Scientist: The target is a YppE family protein from Peribacillus tepidiphilus: MDYENVRSATNDLIRLNNRCNEIFEETRRNDKEPDFYQQVKPFADEVQGTSEKWLELMGNWIKKENPRYIHLIQCIQTVENLNMIAVQAFYPKTSYNRFKSHYQSVDFQLKNILKHVSDCVHGN

The starting nanobody, numbered sequentially along its chain, is: DVQLQESGGGLVQAGGSLRLSCAASGSTDDLIARGWWRQAPGKEREFVARIFLRRRTTLADSVKGRFTISIDSAENTLALQMNRLKPEDTAVYYCFASDGDKYWGQGTQVTVSS

The two are predicted to dock like this:
Amino acid sequence: MDYENVRSATNDLIRLNNRCNEIFEETRRNDKEPDFYQQVKPFADEVQGTSEKWLELMGNWIKKENPRYIHLIQCIQTVENLNMIAVQAFYPKTSYNRFKSHYQSVDFQLKNILKHVSDCVHGN
Amino acid sequence: DVQLQESGGGLVQAGGSLRLSCAASGSTDDLIARGWWRQAPGKEREFVARIFLRRRTTLADSVKGRFTISIDSAENTLALQMNRLKPEDTAVYYCFASDGDKYWGQGTQVTVSS
Repeated sequence: MDYENVRSATNDLIRLNNRCNEIFEETRRNDKEPDFYQQVKPFADEVQGTSEKWLELMGNWIKKENPRYIHLIQCIQTVENLNMIAVQAFYPKTSYNRFKSHYQSVDFQLKNILKHVSDCVHGN
Repeated sequence: DVQLQESGGGLVQAGGSLRLSCAASGSTDDLIARGWWRQAPGKEREFVARIFLRRRTTLADSVKGRFTISIDSAENTLALQMNRLKPEDTAVYYCFASDGDKYWGQGTQVTVSS
């Protein structure tokens, strides 16, 4: 059973999503364009690598457990949104309402996935 | 499950080009990543290129600027365009795909003569 790995990786993405929001708030306060190679790319690469690992864990877990309320397409969409806002967070021109909407959607989806992963495990 | 079949390998002179193709069949709608690895004689299999979620490409440093990875939507095939080939690019090239499980093709030989 890899459910502890799935839970841990899901919590890692929640942390990275929160970091996206923190960066966005800093960007809006500073109103400065970022340095792509020193700021944006290192963080974007971290989010990409971490979310790729998570998505492979989720794909494997879903195929083995066939859970009722978690589908791979939901996980894919969550990763796409997270990777998008990981870059957008650094740019002052990013829409506040659009960013917060995506940030909140990712947070909701990850927490919902975490809850259902725990529910499936307890049904052992 | 996903089945992968490579094609396009062969012998080419240094400085030349080859285009590898990888046909995928089976349950391909849920693929997270697709890519290419290679294994030279006496060496471990090494990463070459990957496209994640049909968008984000990553290439090994040794092939950046020379290789391009793409997906041909008309035939649902993964391609690796290899330009300015060097003798050190000689290897068996393996297509891979992932939906959480990893799938590998049988490999296609690329030989670059000096």

Colleague: Every structure and binding outcome here comes from computation, with nothing measured experimentally.

Scientist: Suppose I claim that mutating the binder's arginine 56 to serine improves on the starting design. Do you agree?

Colleague: I disagree; it is predicted to bind worse. Arg56, in the CDR2 loop, rests against the target's Gln48 and hydrogen-bonds to it. Serine is probably too short to do that, though the variant has no reliable pose to inspect.

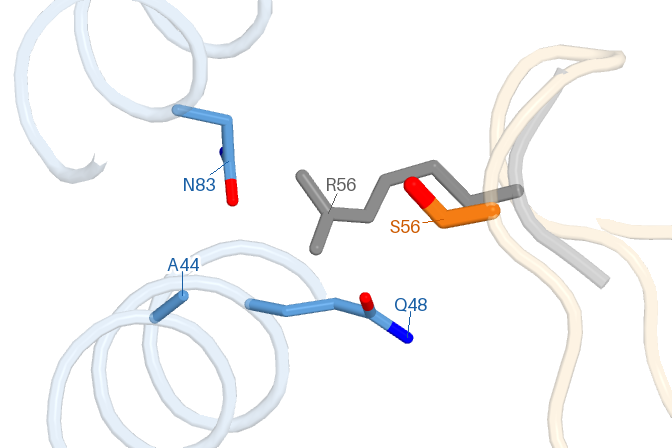
Arginine 56 to serine near Ala44, Gln48 and Asn83, with the old side chain gray, the new one orange and target residues blue. Each close-up shows one of several predicted models, with close polar atoms joined by dashes; only those that persist from model to model count as bonds in the text.

Scientist: Does combining arginine 50 to tyrosine with arginine 55 to histidine, both in CDR2, reduce binding?

Colleague: Yes, predicted binding falls. Arg50 forms a salt bridge with the target's Glu52, while Arg55 only grazes its Glu80. Losing the bridge is a plausible cause, but the mutations come together and the variant's placement is uncertain.

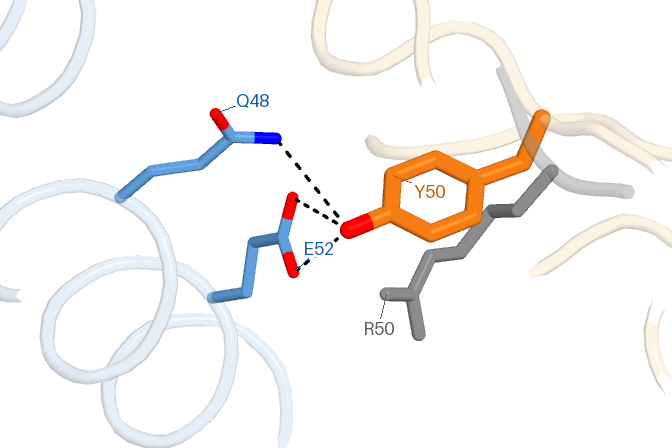
Arginine 50 to tyrosine, with the target's Gln48 and Glu52.

Scientist: How does aspartate 99 to phenylalanine, in CDR3, rank against the starting design?

Colleague: Below it in predicted binding. Asp99 lies against the target's Lys63 and pairs with its positive charge. A neutral ring cannot form that salt bridge, which may be why no convincing pose emerges.

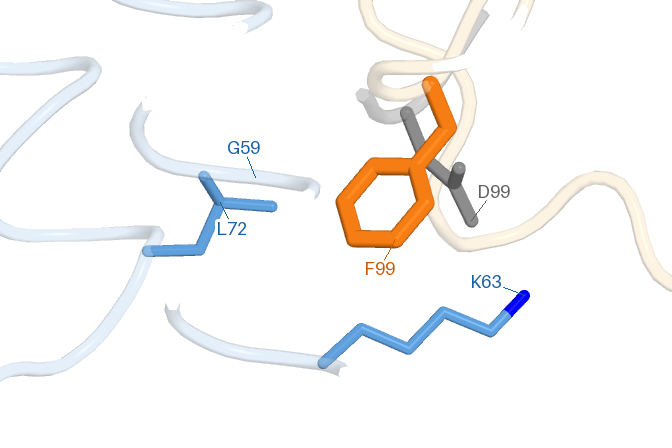
Aspartate 99 to phenylalanine, with the target's Gly59, Lys63 and Leu72.

Scientist: Is there an affinity gain from phenylalanine 52 to asparagine plus serine 98 to histidine?

Colleague: No, predicted affinity drops. Phe52 in CDR2 covers the target's Glu52 and Leu55, and Ser98 in CDR3 hydrogen-bonds to its Glu56. Either loss could matter, and the new contacts cannot be modelled dependably.

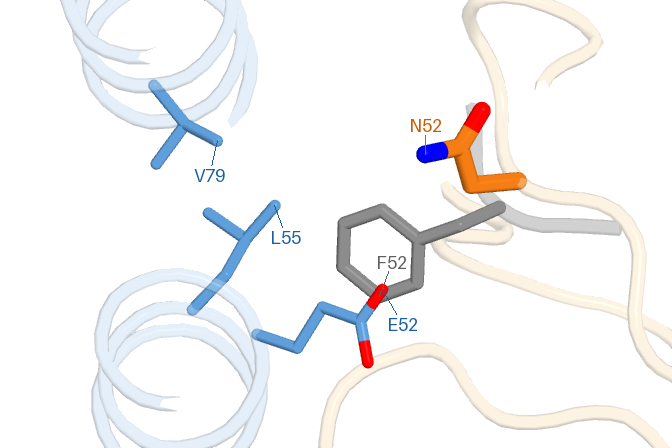
Phenylalanine 52 to asparagine, overlaid on the earlier pose beside the target's Glu52, Leu55 and Val79.

Scientist: Say I claim that arginine 55 to phenylalanine with lysine 102 to glutamate makes a better binder. Agree or disagree?

Colleague: Agree; it is predicted to bind better and becomes the current lead. Where Arg55 skims the target's Glu80, Phe55 settles against Gln48 and Asn83, whose flat amides can suit a ring. Position 102, in CDR3, makes no lasting contact either way, but neither mutation is tested alone. The binder also gains salt bridges from Arg50 to Glu56 and Asp101 to Lys63, while losing the hydrogen bonds from Arg56 and Ser98.

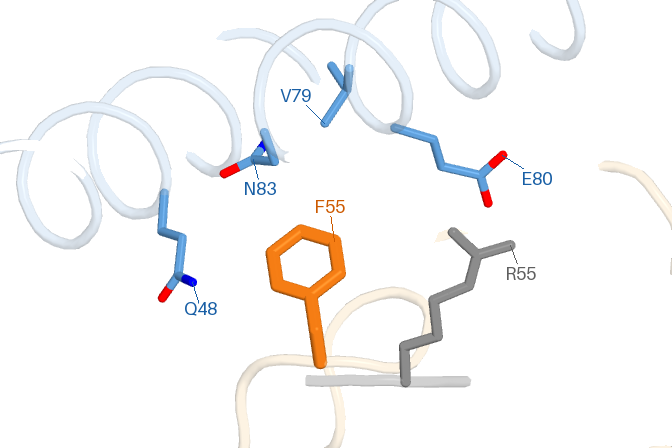
Arginine 55 to phenylalanine, with the target's Gln48, Val79, Glu80 and Asn83.

Scientist: On that lead, does phenylalanine 52 to asparagine with phenylalanine 55 to histidine reduce binding?

Colleague: Yes, sharply, according to the prediction. Phe52 lies over the target's Glu52, Leu55 and Val79, and Phe55 over Gln48 and Asn83. Both replacements are smaller and more polar, so lost hydrophobic contact is a likely cause, though no trustworthy pose separates their effects.

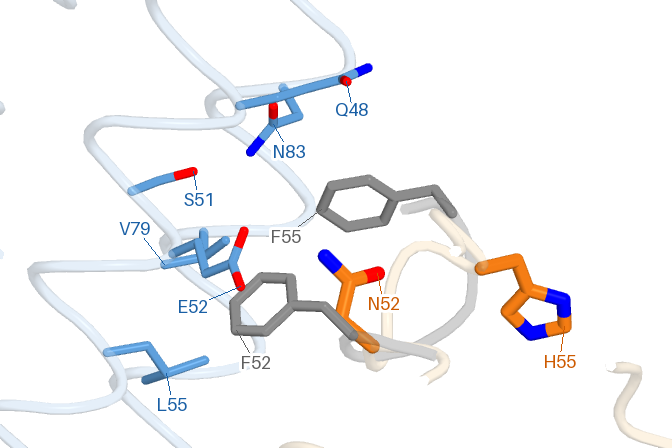
Phenylalanine 52 to asparagine and phenylalanine 55 to histidine, overlaid on the earlier pose near the target's Gln48, Leu55, Val79 and Asn83.

Scientist: Where does arginine 50 to tyrosine plus aspartate 101 to tyrosine rank?

Colleague: Far below the current lead in predicted binding. Arg50 bridges to the target's Glu52 and Glu56, and Asp101 to its Lys63. The variant's position is unresolved, but uncharged tyrosines cannot keep these salt bridges, which suggests that at least one of the two charges matters.

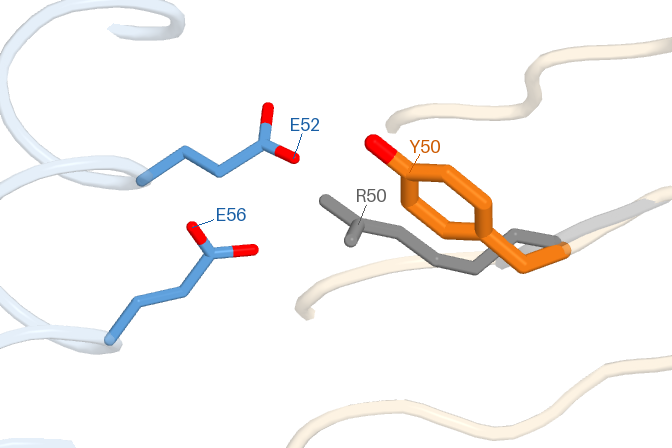
Arginine 50 to tyrosine, overlaid on the earlier pose beside the target's Glu52 and Glu56.

Scientist: Is isoleucine 32 to tyrosine, in CDR1, a gain-of-affinity mutation?

Colleague: Yes, predicted affinity improves, making this the current lead. Both side chains touch the target's Leu55, Glu56, Leu72 and Ile76, while the binder's Leu53 shifts from Ile76 to Val79. The unchanged partners at position 32 don't explain the gain, though a broad ring may cover this largely hydrophobic patch more fully.

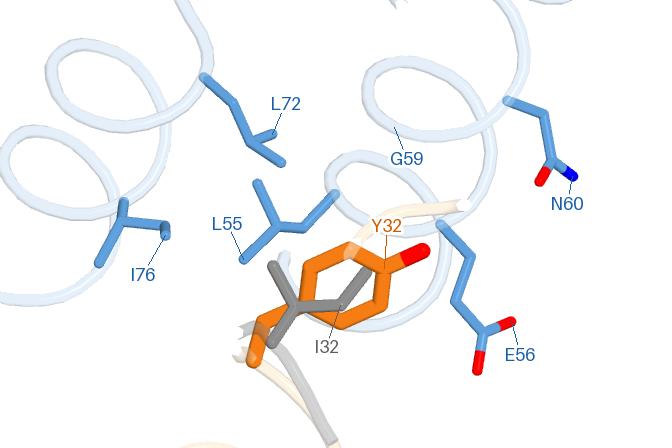
Isoleucine 32 to tyrosine, with the target's Leu55, Glu56, Leu72 and Ile76.

Scientist: My next claim is that leucine 53 to phenylalanine, in CDR2, beats the current lead. Do you agree?

Colleague: I disagree; it is predicted to bind far worse. Leu53 nestles against the target's Leu55 and Val79. Phenylalanine is hydrophobic too, so its bulk or shape may be the trouble, but its placement is too uncertain to tell.

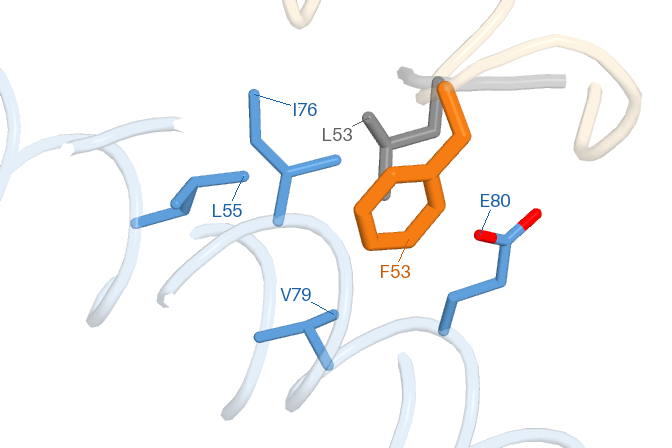
Leucine 53 to phenylalanine, with the target's Leu55, Ile76, Val79 and Glu80.

Scientist: Does aspartate 30 to glutamate, in CDR1, reduce binding?

Colleague: No, predicted binding increases, and this becomes the current lead. Asp30 touches only the target's Leu72. Glu30 keeps that contact, reaches Ile73 and hydrogen-bonds to its backbone. The charge is the same, so the extra carbon's reach probably accounts for the gain.

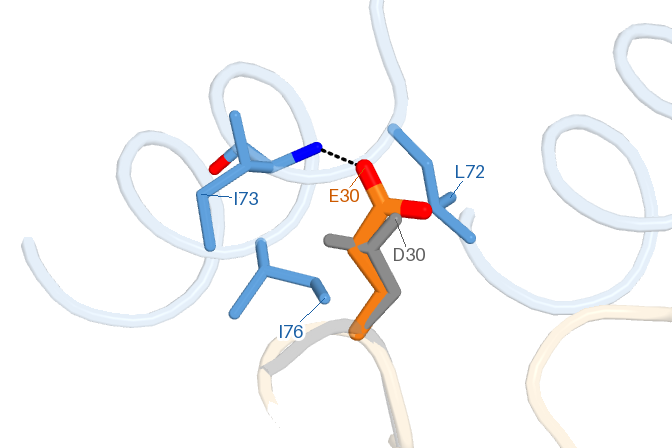
Aspartate 30 to glutamate, with the target's Leu72, Ile73 and Ile76.

Scientist: How does tyrosine 32 to lysine rank against the current lead?

Colleague: Far below it, as predicted. In the lead, Tyr32 spans the target's Leu55, Glu56, Gly59 and Leu72. Lysine could in principle pair with Glu56, but no credible pose appears, perhaps because a flexible, charged chain covers the leucines poorly.

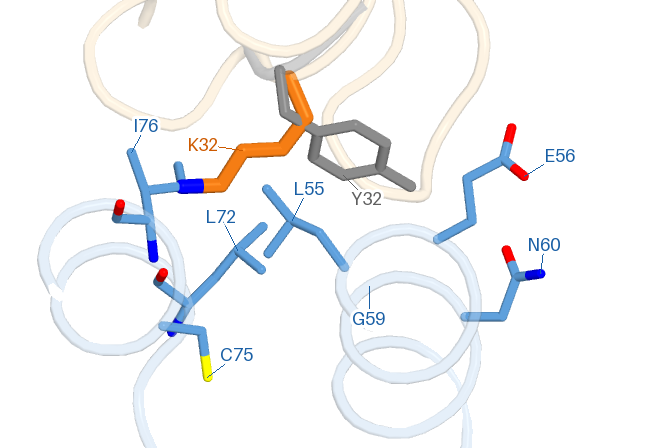
Tyrosine 32 to lysine, overlaid on the earlier pose near the target's Leu55, Glu56, Gly59 and Leu72.

Scientist: Does the opposite charge, tyrosine 32 to glutamate, bring an affinity gain?

Colleague: No, predicted affinity falls steeply. The variant cannot be placed reliably, but it would put a carboxylate where the ring meets the target's leucines and acidic Glu56. Since both signs fare badly, burying a charge here seems costly.

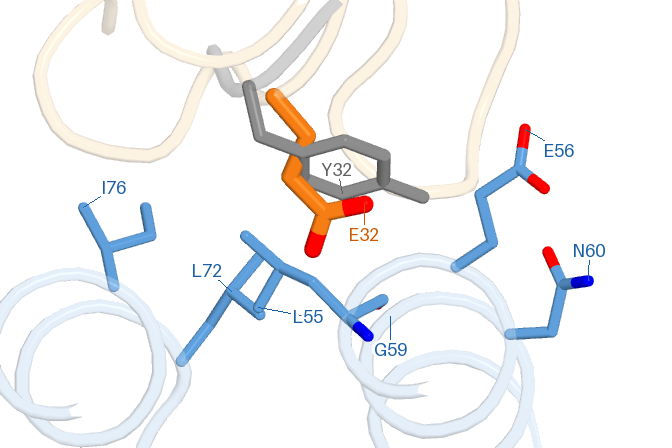
Tyrosine 32 to glutamate, overlaid on the earlier pose near the target's Leu55, Glu56, Gly59 and Leu72.

Scientist: Suppose I say glycine 100 to tyrosine, in CDR3, makes a better binder. Agree or disagree?

Colleague: Disagree; predicted binding is far worse. Gly100 only brushes the target's Gly59, Asn60 and Lys63, whereas Tyr100 presses against Ile62, Lys63 and Leu72. The binder's Phe52 and Leu53 gain contacts too, but Phe52 leaves Val79, and both Tyr32 and Arg50 lose Glu56. The added bulk seems to shift the binder off more valuable interactions.

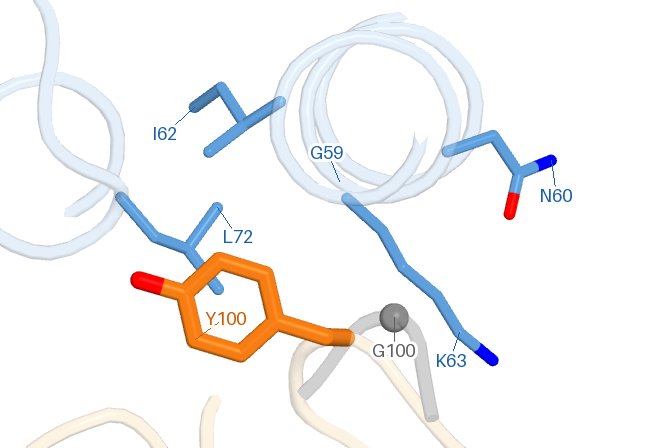
Glycine 100 to tyrosine, with the target's Gly59, Asn60, Ile62, Lys63 and Leu72.

Scientist: Does leucine 53 to valine reduce binding?

Colleague: Yes, it is predicted to. The shorter Val53 keeps the target's Val79 but trades Leu55 for Glu80. Other CDR2 residues pick up contacts, including a hydrogen bond from Arg56 to the backbone of the target's Ala44. In CDR1, however, Glu30 loses Ile73 and Tyr32 loses Glu56, suggesting that leucine helps seat both loops together.

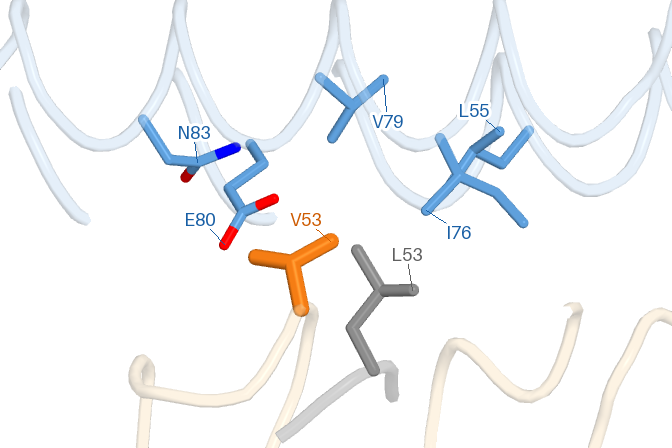
Leucine 53 to valine, with the target's Leu55, Ile76, Val79 and Glu80.

Scientist: How does leucine 53 to phenylalanine rank now that the lead carries Glu30?

Colleague: Far below the lead again in predicted binding. Phe53 keeps the target's Leu55 and Val79 and adds Ile76 and Glu80, but the binder's Phe52 loses Val79 and Phe55 loses Asn83. The larger ring apparently gains contacts at its neighbors' expense.

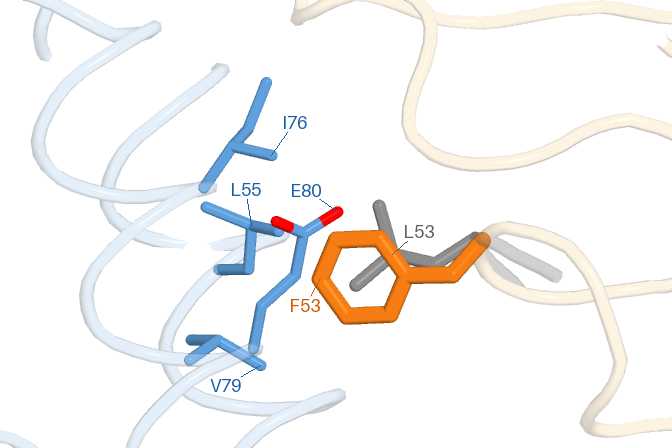
Leucine 53 to phenylalanine, with the target's Leu55, Ile76, Val79 and Glu80.

Scientist: Is tyrosine 32 to valine a gain-of-affinity mutation?

Colleague: No, it lowers predicted affinity, though less than lysine or glutamate does. Val32 holds the target's Leu55 and Leu72 and adds Ile76, but misses Glu56 and Gly59. The binder's Leu53 also picks up Ile76, and Arg56 meets Gly49. Valine seems to suit the patch chemically while covering too little of it.

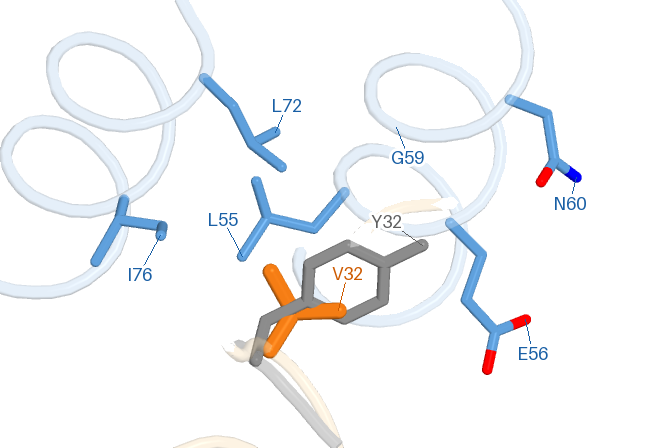
Tyrosine 32 to valine, with the target's Leu55, Glu56, Gly59, Leu72 and Ile76.

Scientist: I claim that tyrosine 32 to aspartate improves on the current lead. Do you agree?

Colleague: I disagree; it is predicted to bind far worse, with no well-defined pose. A short, acidic side chain probably cannot replace the ring's cover over the target's Leu55 and Leu72, and it may repel Glu56.

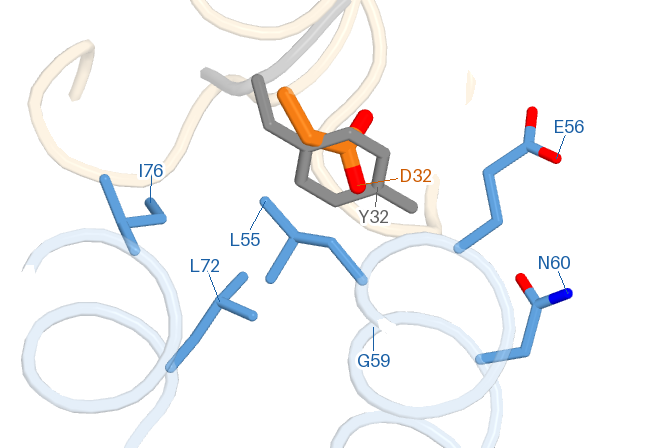
Tyrosine 32 to aspartate, overlaid on the earlier pose near the target's Leu55, Glu56, Gly59 and Leu72.

Scientist: Which design is best overall?

Colleague: The one carrying aspartate 30 to glutamate, isoleucine 32 to tyrosine, arginine 55 to phenylalanine and lysine 102 to glutamate. It is predicted to bind far better than the start, with moderate confidence in the modelled interface.

Its sequence is: DVQLQESGGGLVQAGGSLRLSCAASGSTDELYARGWWRQAPGKEREFVARIFLRFRTTLADSVKGRFTISIDSAENTLALQMNRLKPEDTAVYYCFASDGDEYWGQGTQVTVSS

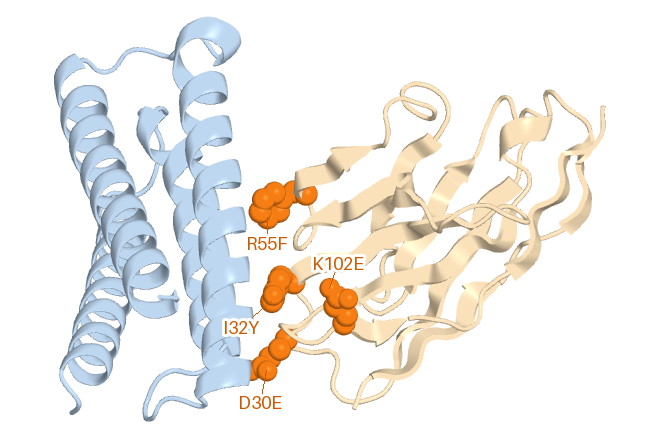
The whole final complex, with the target pale blue, the binder pale orange and side chains that differ from the start as orange spheres.

Scientist: So what does this target want from a binder?

Colleague: The predictions favor well-fitted hydrophobic side chains over its helical patch of Leu55, Leu72 and Val79: a broad ring at binder position 32, leucine at 53 and, on evidence from paired mutations only, phenylalanines at 52 and 55, the latter against the target's Gln48 and Asn83.

Around that patch, they favor matching charges and sufficient reach. The binder's Arg50 pairs with Glu52 and Glu56, Arg56 reaches Gln48 and Glu52, Asp99 and Asp101 meet Lys63, and Glu30 extends to the backbone of Ile73.

They disfavor a charged or small residue at binder position 32, either valine or phenylalanine at 53, a bulky ring in place of Gly100, and giving up the salt bridges. Extra contacts appear to help only when the surrounding interface stays seated.